A threonine stands on a helix of the target, the DUF1257 domain-containing protein from Paenibacillus. The site takes in that helix, the exposed edge of a neighbouring β-strand and the nonpolar surface between them. The binder is a 74-residue miniprotein.

Target sequence: MSHWVEKKTNFVDIETLAEACKLIGLTLTENERARGWNGNSIKAEYVIKLKGKYDIAFIQKDGRWDISADWYDGSVEKAIGKDGNNLKQAYTAAAALKVARAHGHPVEMQRTDNGEIKLVLTVGARG

Starting binder sequence: NELPPNTREFIIDRKGGEVILVRETKLSPGVYELDLARPPDDPNDPRVKELRERREKEKPESPETQEFFEELQQ

All structures here are models, and every verdict on binding comes from computation rather than measurement.

At the start, the binder's third strand pairs with the target's edge strand, with backbone hydrogen bonds from binder G30, Y32 and L34 to target V123, L121 and L119, respectively. Binder E18, on the second strand, hydrogen-bonds to the threonine, target T92. The binder's second helix lays F68, E71 and L72 against the target helix from A95 to H103.

Each variant is built on the best design so far, called the reference, and compared with it. All changes are in the binder.

## Variant 1: A37G

Binder A37 lies on the third strand and makes no lasting contact with the target. If it becomes glycine, the binder is predicted to bind more strongly.

G37 makes no lasting contact either, so the interface does not explain the gain. Glycine may give the backbone useful freedom near the end of the strand. A37G is carried forward in the new reference.

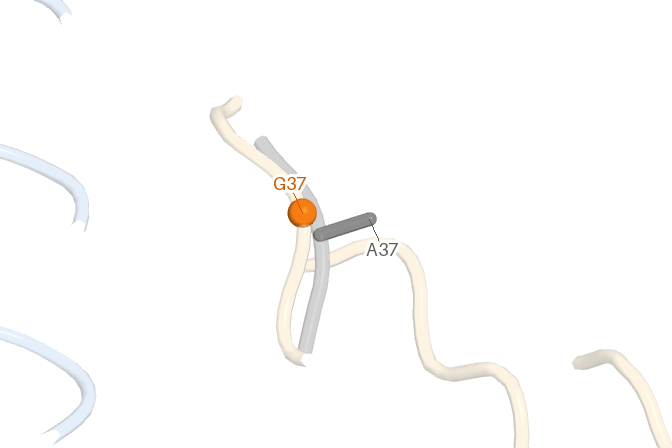
A37G, in the close-up colours of gray for the old side chain, orange for the new and blue for target residues, none of which is near enough to appear here. These views use one predicted model apiece and draw its polar contacts as dashes; only those that persist from model to model count as bonds in the text.

## Variant 2: P63E

Binder P63, in the second helix, does not engage the target. The predicted call on P63E is weaker binding.

E63 also stays clear of the target, leaving no contact to blame. Proline restricts the backbone and often suits the first turn of a helix, so the cost may lie within the binder. The reference keeps P63.

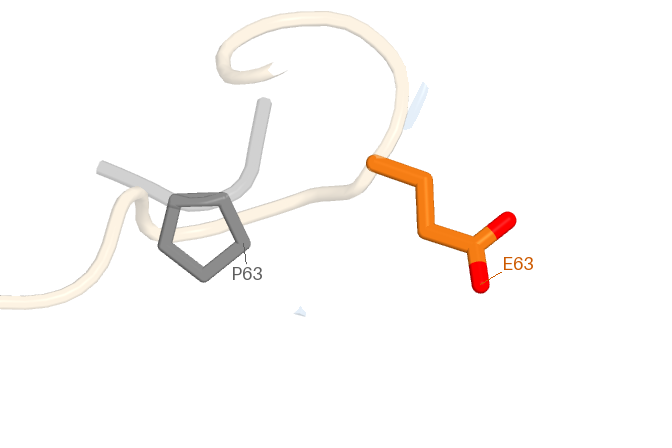
P63E, with the old binder laid onto the new pose and no target residue close enough to draw.

## Variant 3: V31I

Binder V31, on the third strand, only grazes target V120, L121 and T122. Bearing V31I, the binder is expected to bind less strongly.

I31 brushes target T122, V123 and G124 without gaining a firm hold. Elsewhere, binder E71 gains a hydrogen bond to target H103, while binder L36 loses its packing against target T92. The extra methyl group may nudge the strand out of place. The change is dropped.

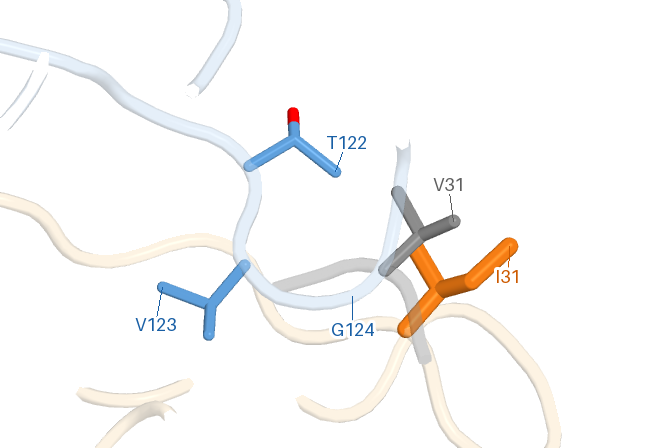
V31I beside target T122, V123 and G124, with the old binder laid onto the new pose.

## Variant 4: E67D

Binder E67, in the second helix, rests against target H103. If it is shortened to aspartate, predicted binding stays about the same.

D67 keeps the charge but hardly reaches the histidine, which now forms a hydrogen bond with binder E71. Either the original contact matters little or the new bond makes up for it. The reference stands.

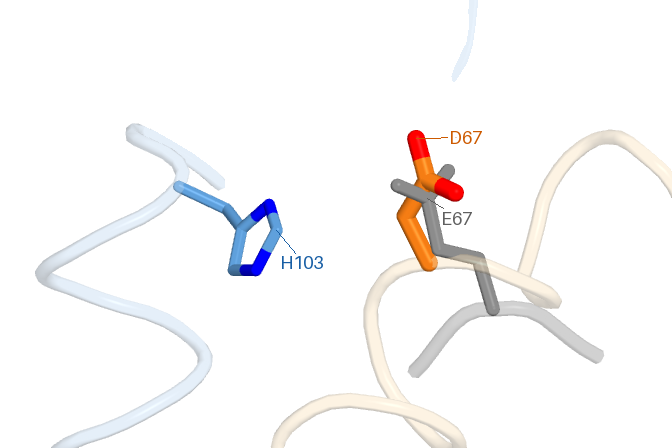
E67D next to target H103.

## Variant 5: E71Q

One helical turn along, binder E71 lies against target V99 and H103. For E71Q, the computed call is worse.

Q71 touches the same two residues, and binder L36 adds a contact with target A93, so lost packing is not the explanation. Glutamine has nearly the shape of glutamate without its charge, which suggests that a carboxylate is the better neighbour for the histidine. E71 stays.

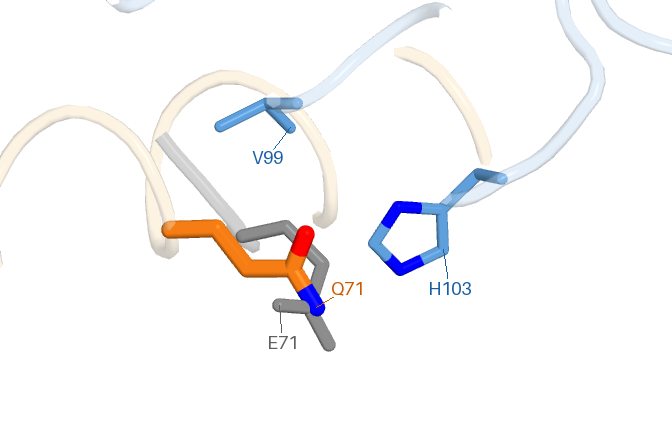
E71Q with target V99 and H103.

## Variant 6: L34Y/E64L

Binder L34 pairs its backbone with target L119 and leans its side chain on target L121. Binder E64, in the second helix, contacts target V123. Bearing L34Y/E64L, the binder is predicted to bind far less strongly.

Y34 preserves both of the leucine's contacts, and L64 settles against target L121. A few packing contacts appear elsewhere, but binder E18 loses its hydrogen bond to target T92. Crowding around target L121 may shift the binder enough to break that bond, though the two changes cannot be judged separately. Neither is kept.

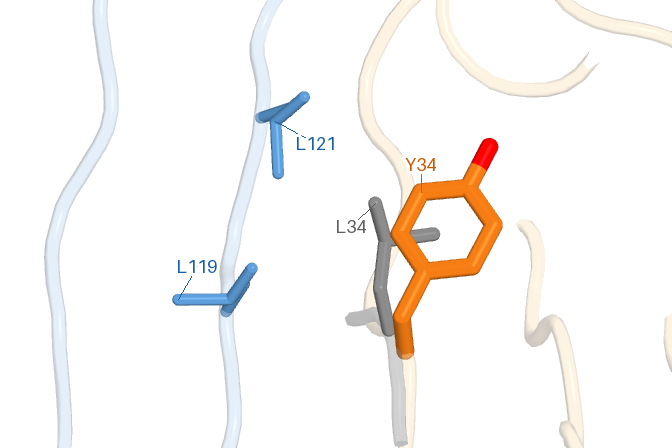
The L34Y change with target L119 and L121.

## Variant 7: D35W/E64M

Binder D35, on the third strand, touches target K118 and sits near the like charge of target E116, while binder E64 meets target V123. If the binder takes D35W/E64M, it is expected to bind much more weakly.

W35 lies against target T112 and K118, and M64 reaches target V99, H105 and L121. Binder R14 and K15 pick up hydrogen bonds to target N10. However, binder E18 loses its packing against target N10 and its bond to T92, and binder F68 leaves target V99. The added nonpolar contacts seem a poor trade for those they displace. The pair is discarded.

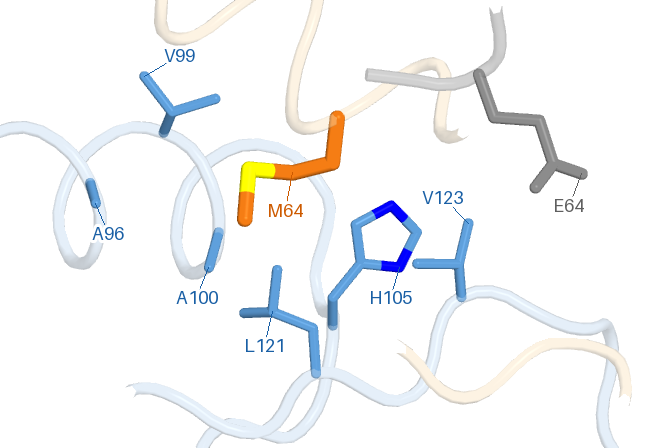
E64M among target A96, V99, A100, H105, L121 and V123, with the old binder laid onto the new pose.

## Variant 8: E33D

Binder E33, on the third strand, lies along target K118 and forms a salt bridge with it. The predicted call on E33D is far worse.

The binder adopts a different pose, in which D33 has only a glancing contact with target V123. Aspartate keeps the charge but has less reach and is less comfortable in a β-strand, and either could undermine the original arrangement. The reference keeps E33.

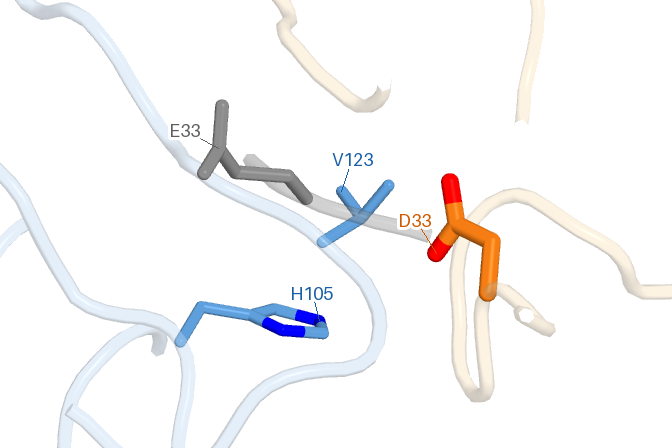
E33D near target H105 and V123, with the old binder laid onto the new pose.

## Variant 9: E18Y

In the reference, binder E18 hydrogen-bonds to target N10 and T92 and also rests against N10. Bearing E18Y, the binder has far weaker predicted binding.

The model cannot place this variant with confidence, so there are no new contacts to interpret. A bulky aromatic ring is probably a poor substitute for a carboxylate that accepts hydrogen bonds from two polar neighbours. E18 stays.

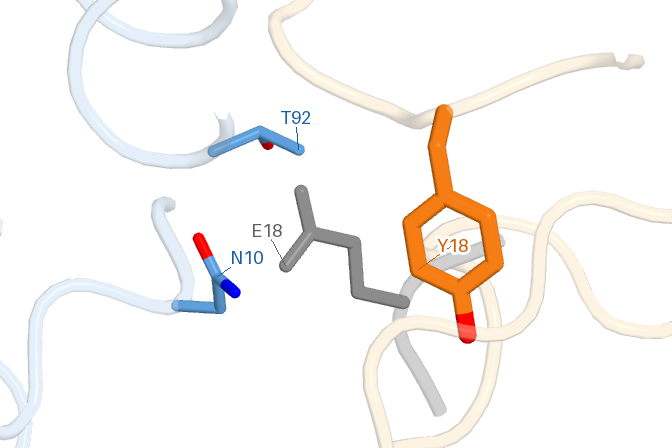
E18Y with target N10 and T92, the variant laid onto the earlier design's pose.

## Variant 10: F68Y/E71I

Binder F68, in the second helix, covers the nonpolar patch of target A96, V99, A100 and L121. Binder E71 touches target V99 and H103. If they are changed to F68Y/E71I, binding is predicted to fall sharply.

Y68 contacts target L121 and V123 but no longer the helix, and I71 retains only target V99. New packing from binder V31, E33 and L36 does not make up the difference. The tyrosine hydroxyl may sit badly in a nonpolar patch, and isoleucine removes the charge beside target H103, but their shares of the loss are unknown. Both are dropped.

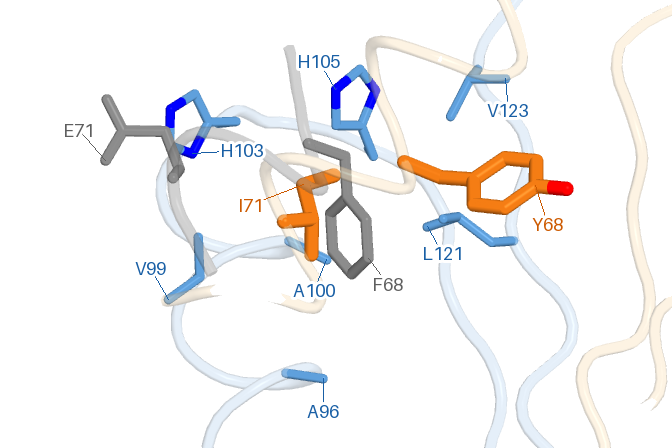
F68Y/E71I with target A96, V99, A100, H103, H105, L121 and V123.

## Variant 11: P39G/F69L

Binder P39 is in the loop after the third strand, and binder F69 is in the second helix. Neither has a persistent contact with the target. For P39G/F69L, the computed call is better.

The new residues make no such contact either, but the pose shifts and the strand pairing slides by two residues. Binder Y32 now pairs with target V123 in place of L121, binder L34 with target L121, and binder L36 with target L119. Binder G30 gives up its backbone pairing, and binder E33 lies against target V120. In this pose, binder R38 hydrogen-bonds to target N10, T92 and the backbone of K88, while binder D41 forms a salt bridge with target K88.

A more flexible loop, altered packing within the binder, or both may permit the new register. The two changes join A37G in the new reference.

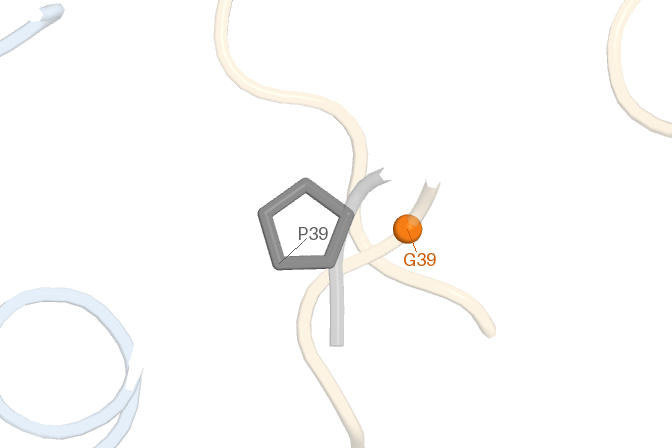
P39G, with the old binder laid onto the new pose and no target residue within drawing range.

## Variant 12: E18L

Binder E18 now rests against target N10 and Y91 and still hydrogen-bonds to target T92. Bearing E18L, the binder is expected to bind far less strongly.

As with tyrosine, no reliable pose emerges. Leucine is close to glutamate in size but cannot hydrogen-bond through its side chain, which points to lost polar chemistry more than to excess bulk. The reference is unchanged.

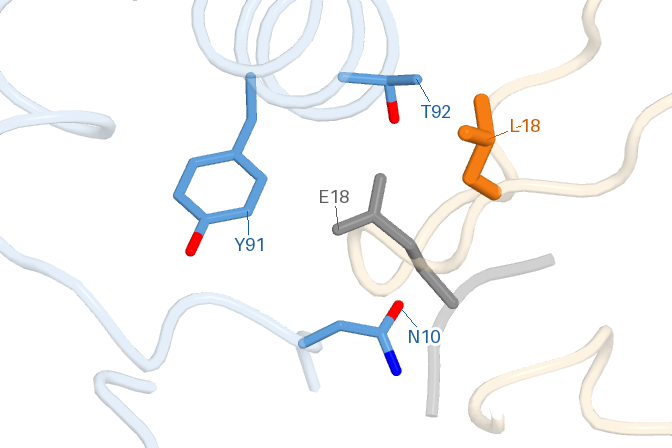
E18L with target N10, Y91 and T92, the variant laid onto the earlier design's pose.

## Variant 13: E67G/F68L

Binder E67 only skims target H103 in this reference, while binder F68 contacts target V99, A100, H105 and L121. If the binder takes E67G/F68L, its predicted binding is much weaker.

G67 remains marginal, and L68 holds only target V99. The smaller side chain covers less of the patch, and glycine may also destabilize the binder's helix, so the loss cannot be assigned to the missing ring alone. Neither change is kept.

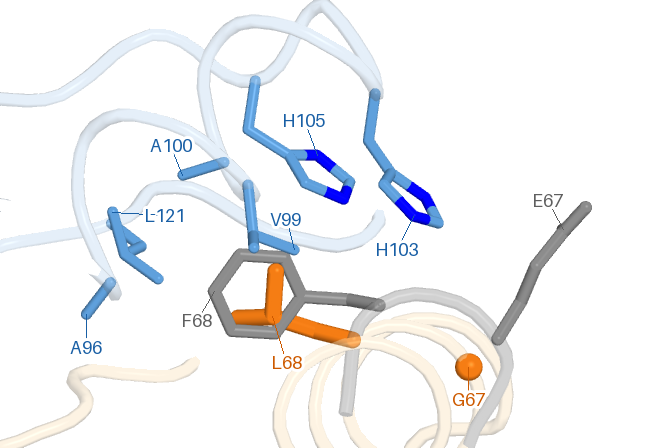
E67G/F68L with target A96, V99, A100, H103, H105 and L121.

## Variant 14: D35E/F68A

Binder D35 lightly touches target K118, L119 and V120, and binder F68 spans target V99, A100, H105 and L121. The predicted call on D35E/F68A is no appreciable difference.

The longer E35 lies against target K118 and forms a salt bridge with it, while A68 just brushes target V99. Binder L72 moves from target A96 to V99, and binder Y32 gains packing against target V123. These gains may offset the missing ring, and alanine, unlike glycine, supports a helix. The phenylalanine therefore appears dispensable in at least this setting, although neither change is tested alone. The reference stands.

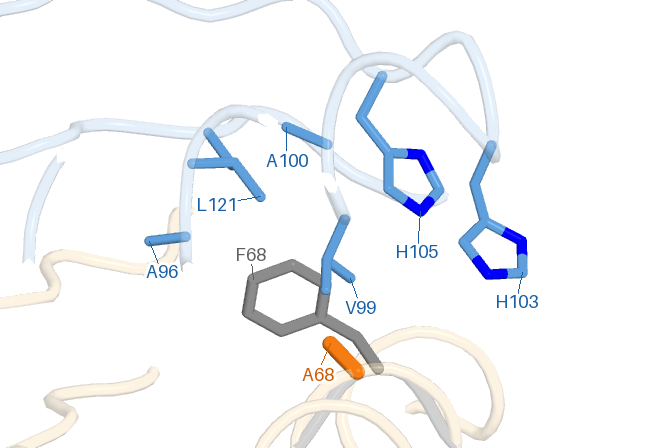
F68A with target A96, V99, A100, H103, H105 and L121.

## Variant 15: R14T/K15P

Binder R14, on the first strand, grazes target Y91 and A95. Binder K15, in the following loop, grazes target N10 and V12. Bearing R14T/K15P, the binder is predicted to bind much less strongly.

T14 makes slight contact with target T92, P15 sits against target N10, and binder F68 adds target A96. Meanwhile, binder E18 loses target Y91, and binder R38 loses its hydrogen bonds to target T92 and the K88 backbone. Reshaping this turn probably disturbs the polar cluster beside it. The pair is discarded.

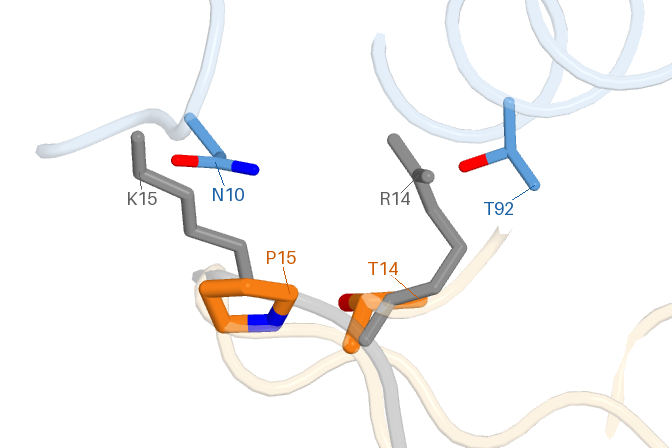
R14T/K15P near target N10 and T92, with the old binder laid onto the new pose.

## Variant 16: L34K/F68G

Binder L34 pairs its backbone with target L121 and packs against target L121 and V123. Binder F68 meets the same L121, along with target V99, A100 and H105. If they become L34K/F68G, binding is expected to be far weaker.

The binder takes a different pose, with neither new residue holding on to the target. Together, the changes strip two nonpolar side chains from around target L121, introduce a charge there and put glycine in a helix. Any of these could contribute. The reference keeps both original residues.

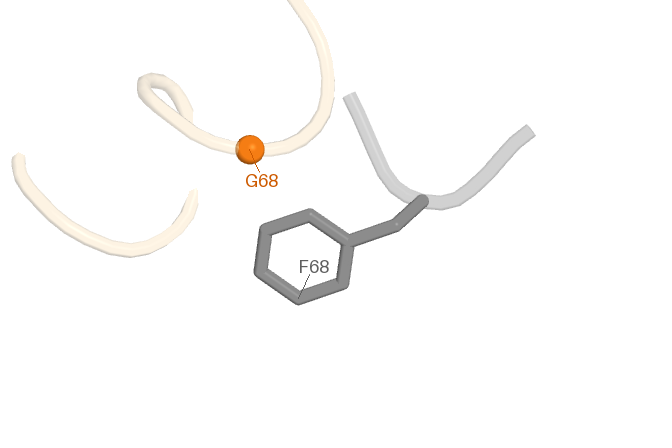
F68G, with the old binder laid onto the new pose and no target residue near enough to show.

## Variant 17: E18V/R38K

Binder E18 hydrogen-bonds to target T92 and touches target N10 and Y91. Binder R38, at the end of the third strand, bonds to target N10, T92 and the K88 backbone, and lies against target K88, Q89 and T92. For E18V/R38K, the computed call is far worse.

The pose shifts, V18 has no lasting target contact, and K38 ends up against target E116. The salt bridge from binder D41 to target K88 goes, as do the contacts of binder F68 with target H105 and binder E71 with target H103. Valine cannot replace the glutamate's hydrogen bonds, and lysine lacks arginine's broad array of donors. Since other replacements of E18 fare badly on their own, the cost of R38K remains uncertain. Both changes are dropped.

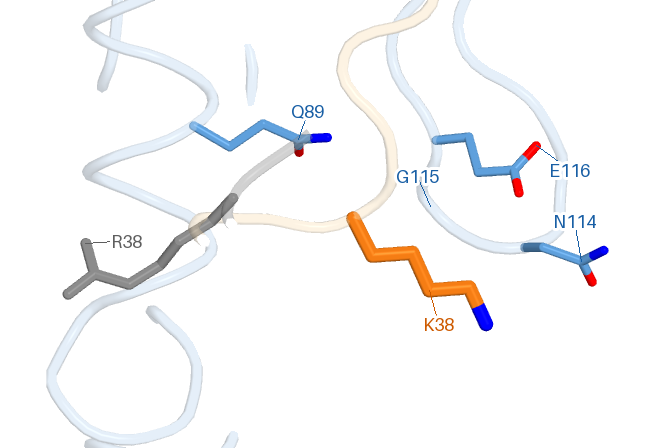
R38K with target Q89, N114, G115 and E116, the old binder laid onto the new pose.

## Variant 18: Q66E

Binder Q66, in the second helix, makes no sustained contact with the target. Bearing Q66E, the binder has essentially unchanged predicted binding.

E66 is likewise out of contact, which probably explains why the added charge is tolerated. The reference stands.

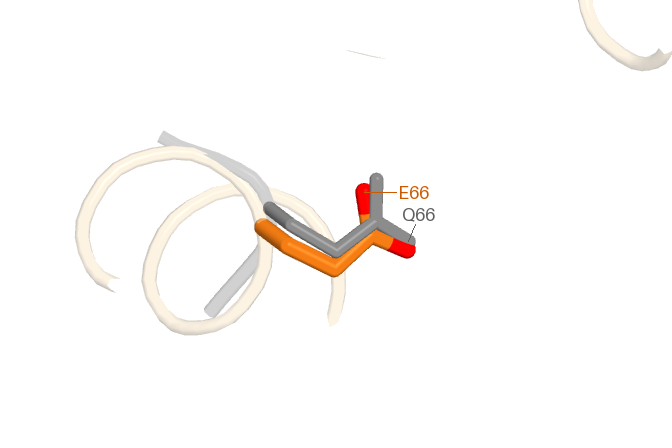
Q66E, with no target residue close enough to draw.

## The resulting design

The best design overall is variant 11, carrying A37G/P39G/F69L. It is predicted to bind far more strongly than the starting binder, and its interface is modelled with confidence. None of the three changed residues has a lasting target contact, so their benefit is presumably indirect.

Final binder sequence: NELPPNTREFIIDRKGGEVILVRETKLSPGVYELDLGRGPDDPNDPRVKELRERREKEKPESPETQEFLEELQQ

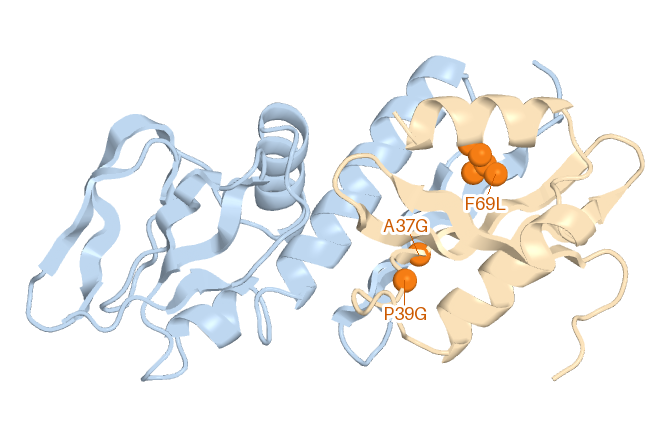
The final complex, with the target in pale blue, the binder in pale orange and the side chains that differ from the start as orange spheres.

## What the target wants

The predictions favor a polar cluster around target N10 and T92. Its best-supported member is glutamate at binder position 18, where every replacement tried, alone or paired, sharply lowers predicted binding. Arginine at binder 38 adds hydrogen bonds to both target residues, and aspartate at binder 41 meets target K88, though neither is tested in isolation.

Along the target's edge strand, the favored register pairs the backbones of binder 32, 34 and 36 with target V123, L121 and L119. Leucines at binder 34 and 36 cover target L121. Binder 33 does better as glutamate than as aspartate, and binder 31 as valine than as isoleucine, both judged in the earlier register.

Against the target helix, the models favor nonpolar side chains at binder 68 and 72, with glutamate at 71 beside target H103. Phenylalanine at 68 covers the patch broadly, although alanine is tolerated when accompanied by D35E. Away from direct contact, they favor glycine at binder 37, proline at 63, and the combination of glycine at 39 with leucine at 69.

The predictions argue against reshaping the turn at binder 14 and 15, against the paired changes that put glycine in the second helix, and against added nonpolar bulk that costs binder E18 its hydrogen bond to target T92.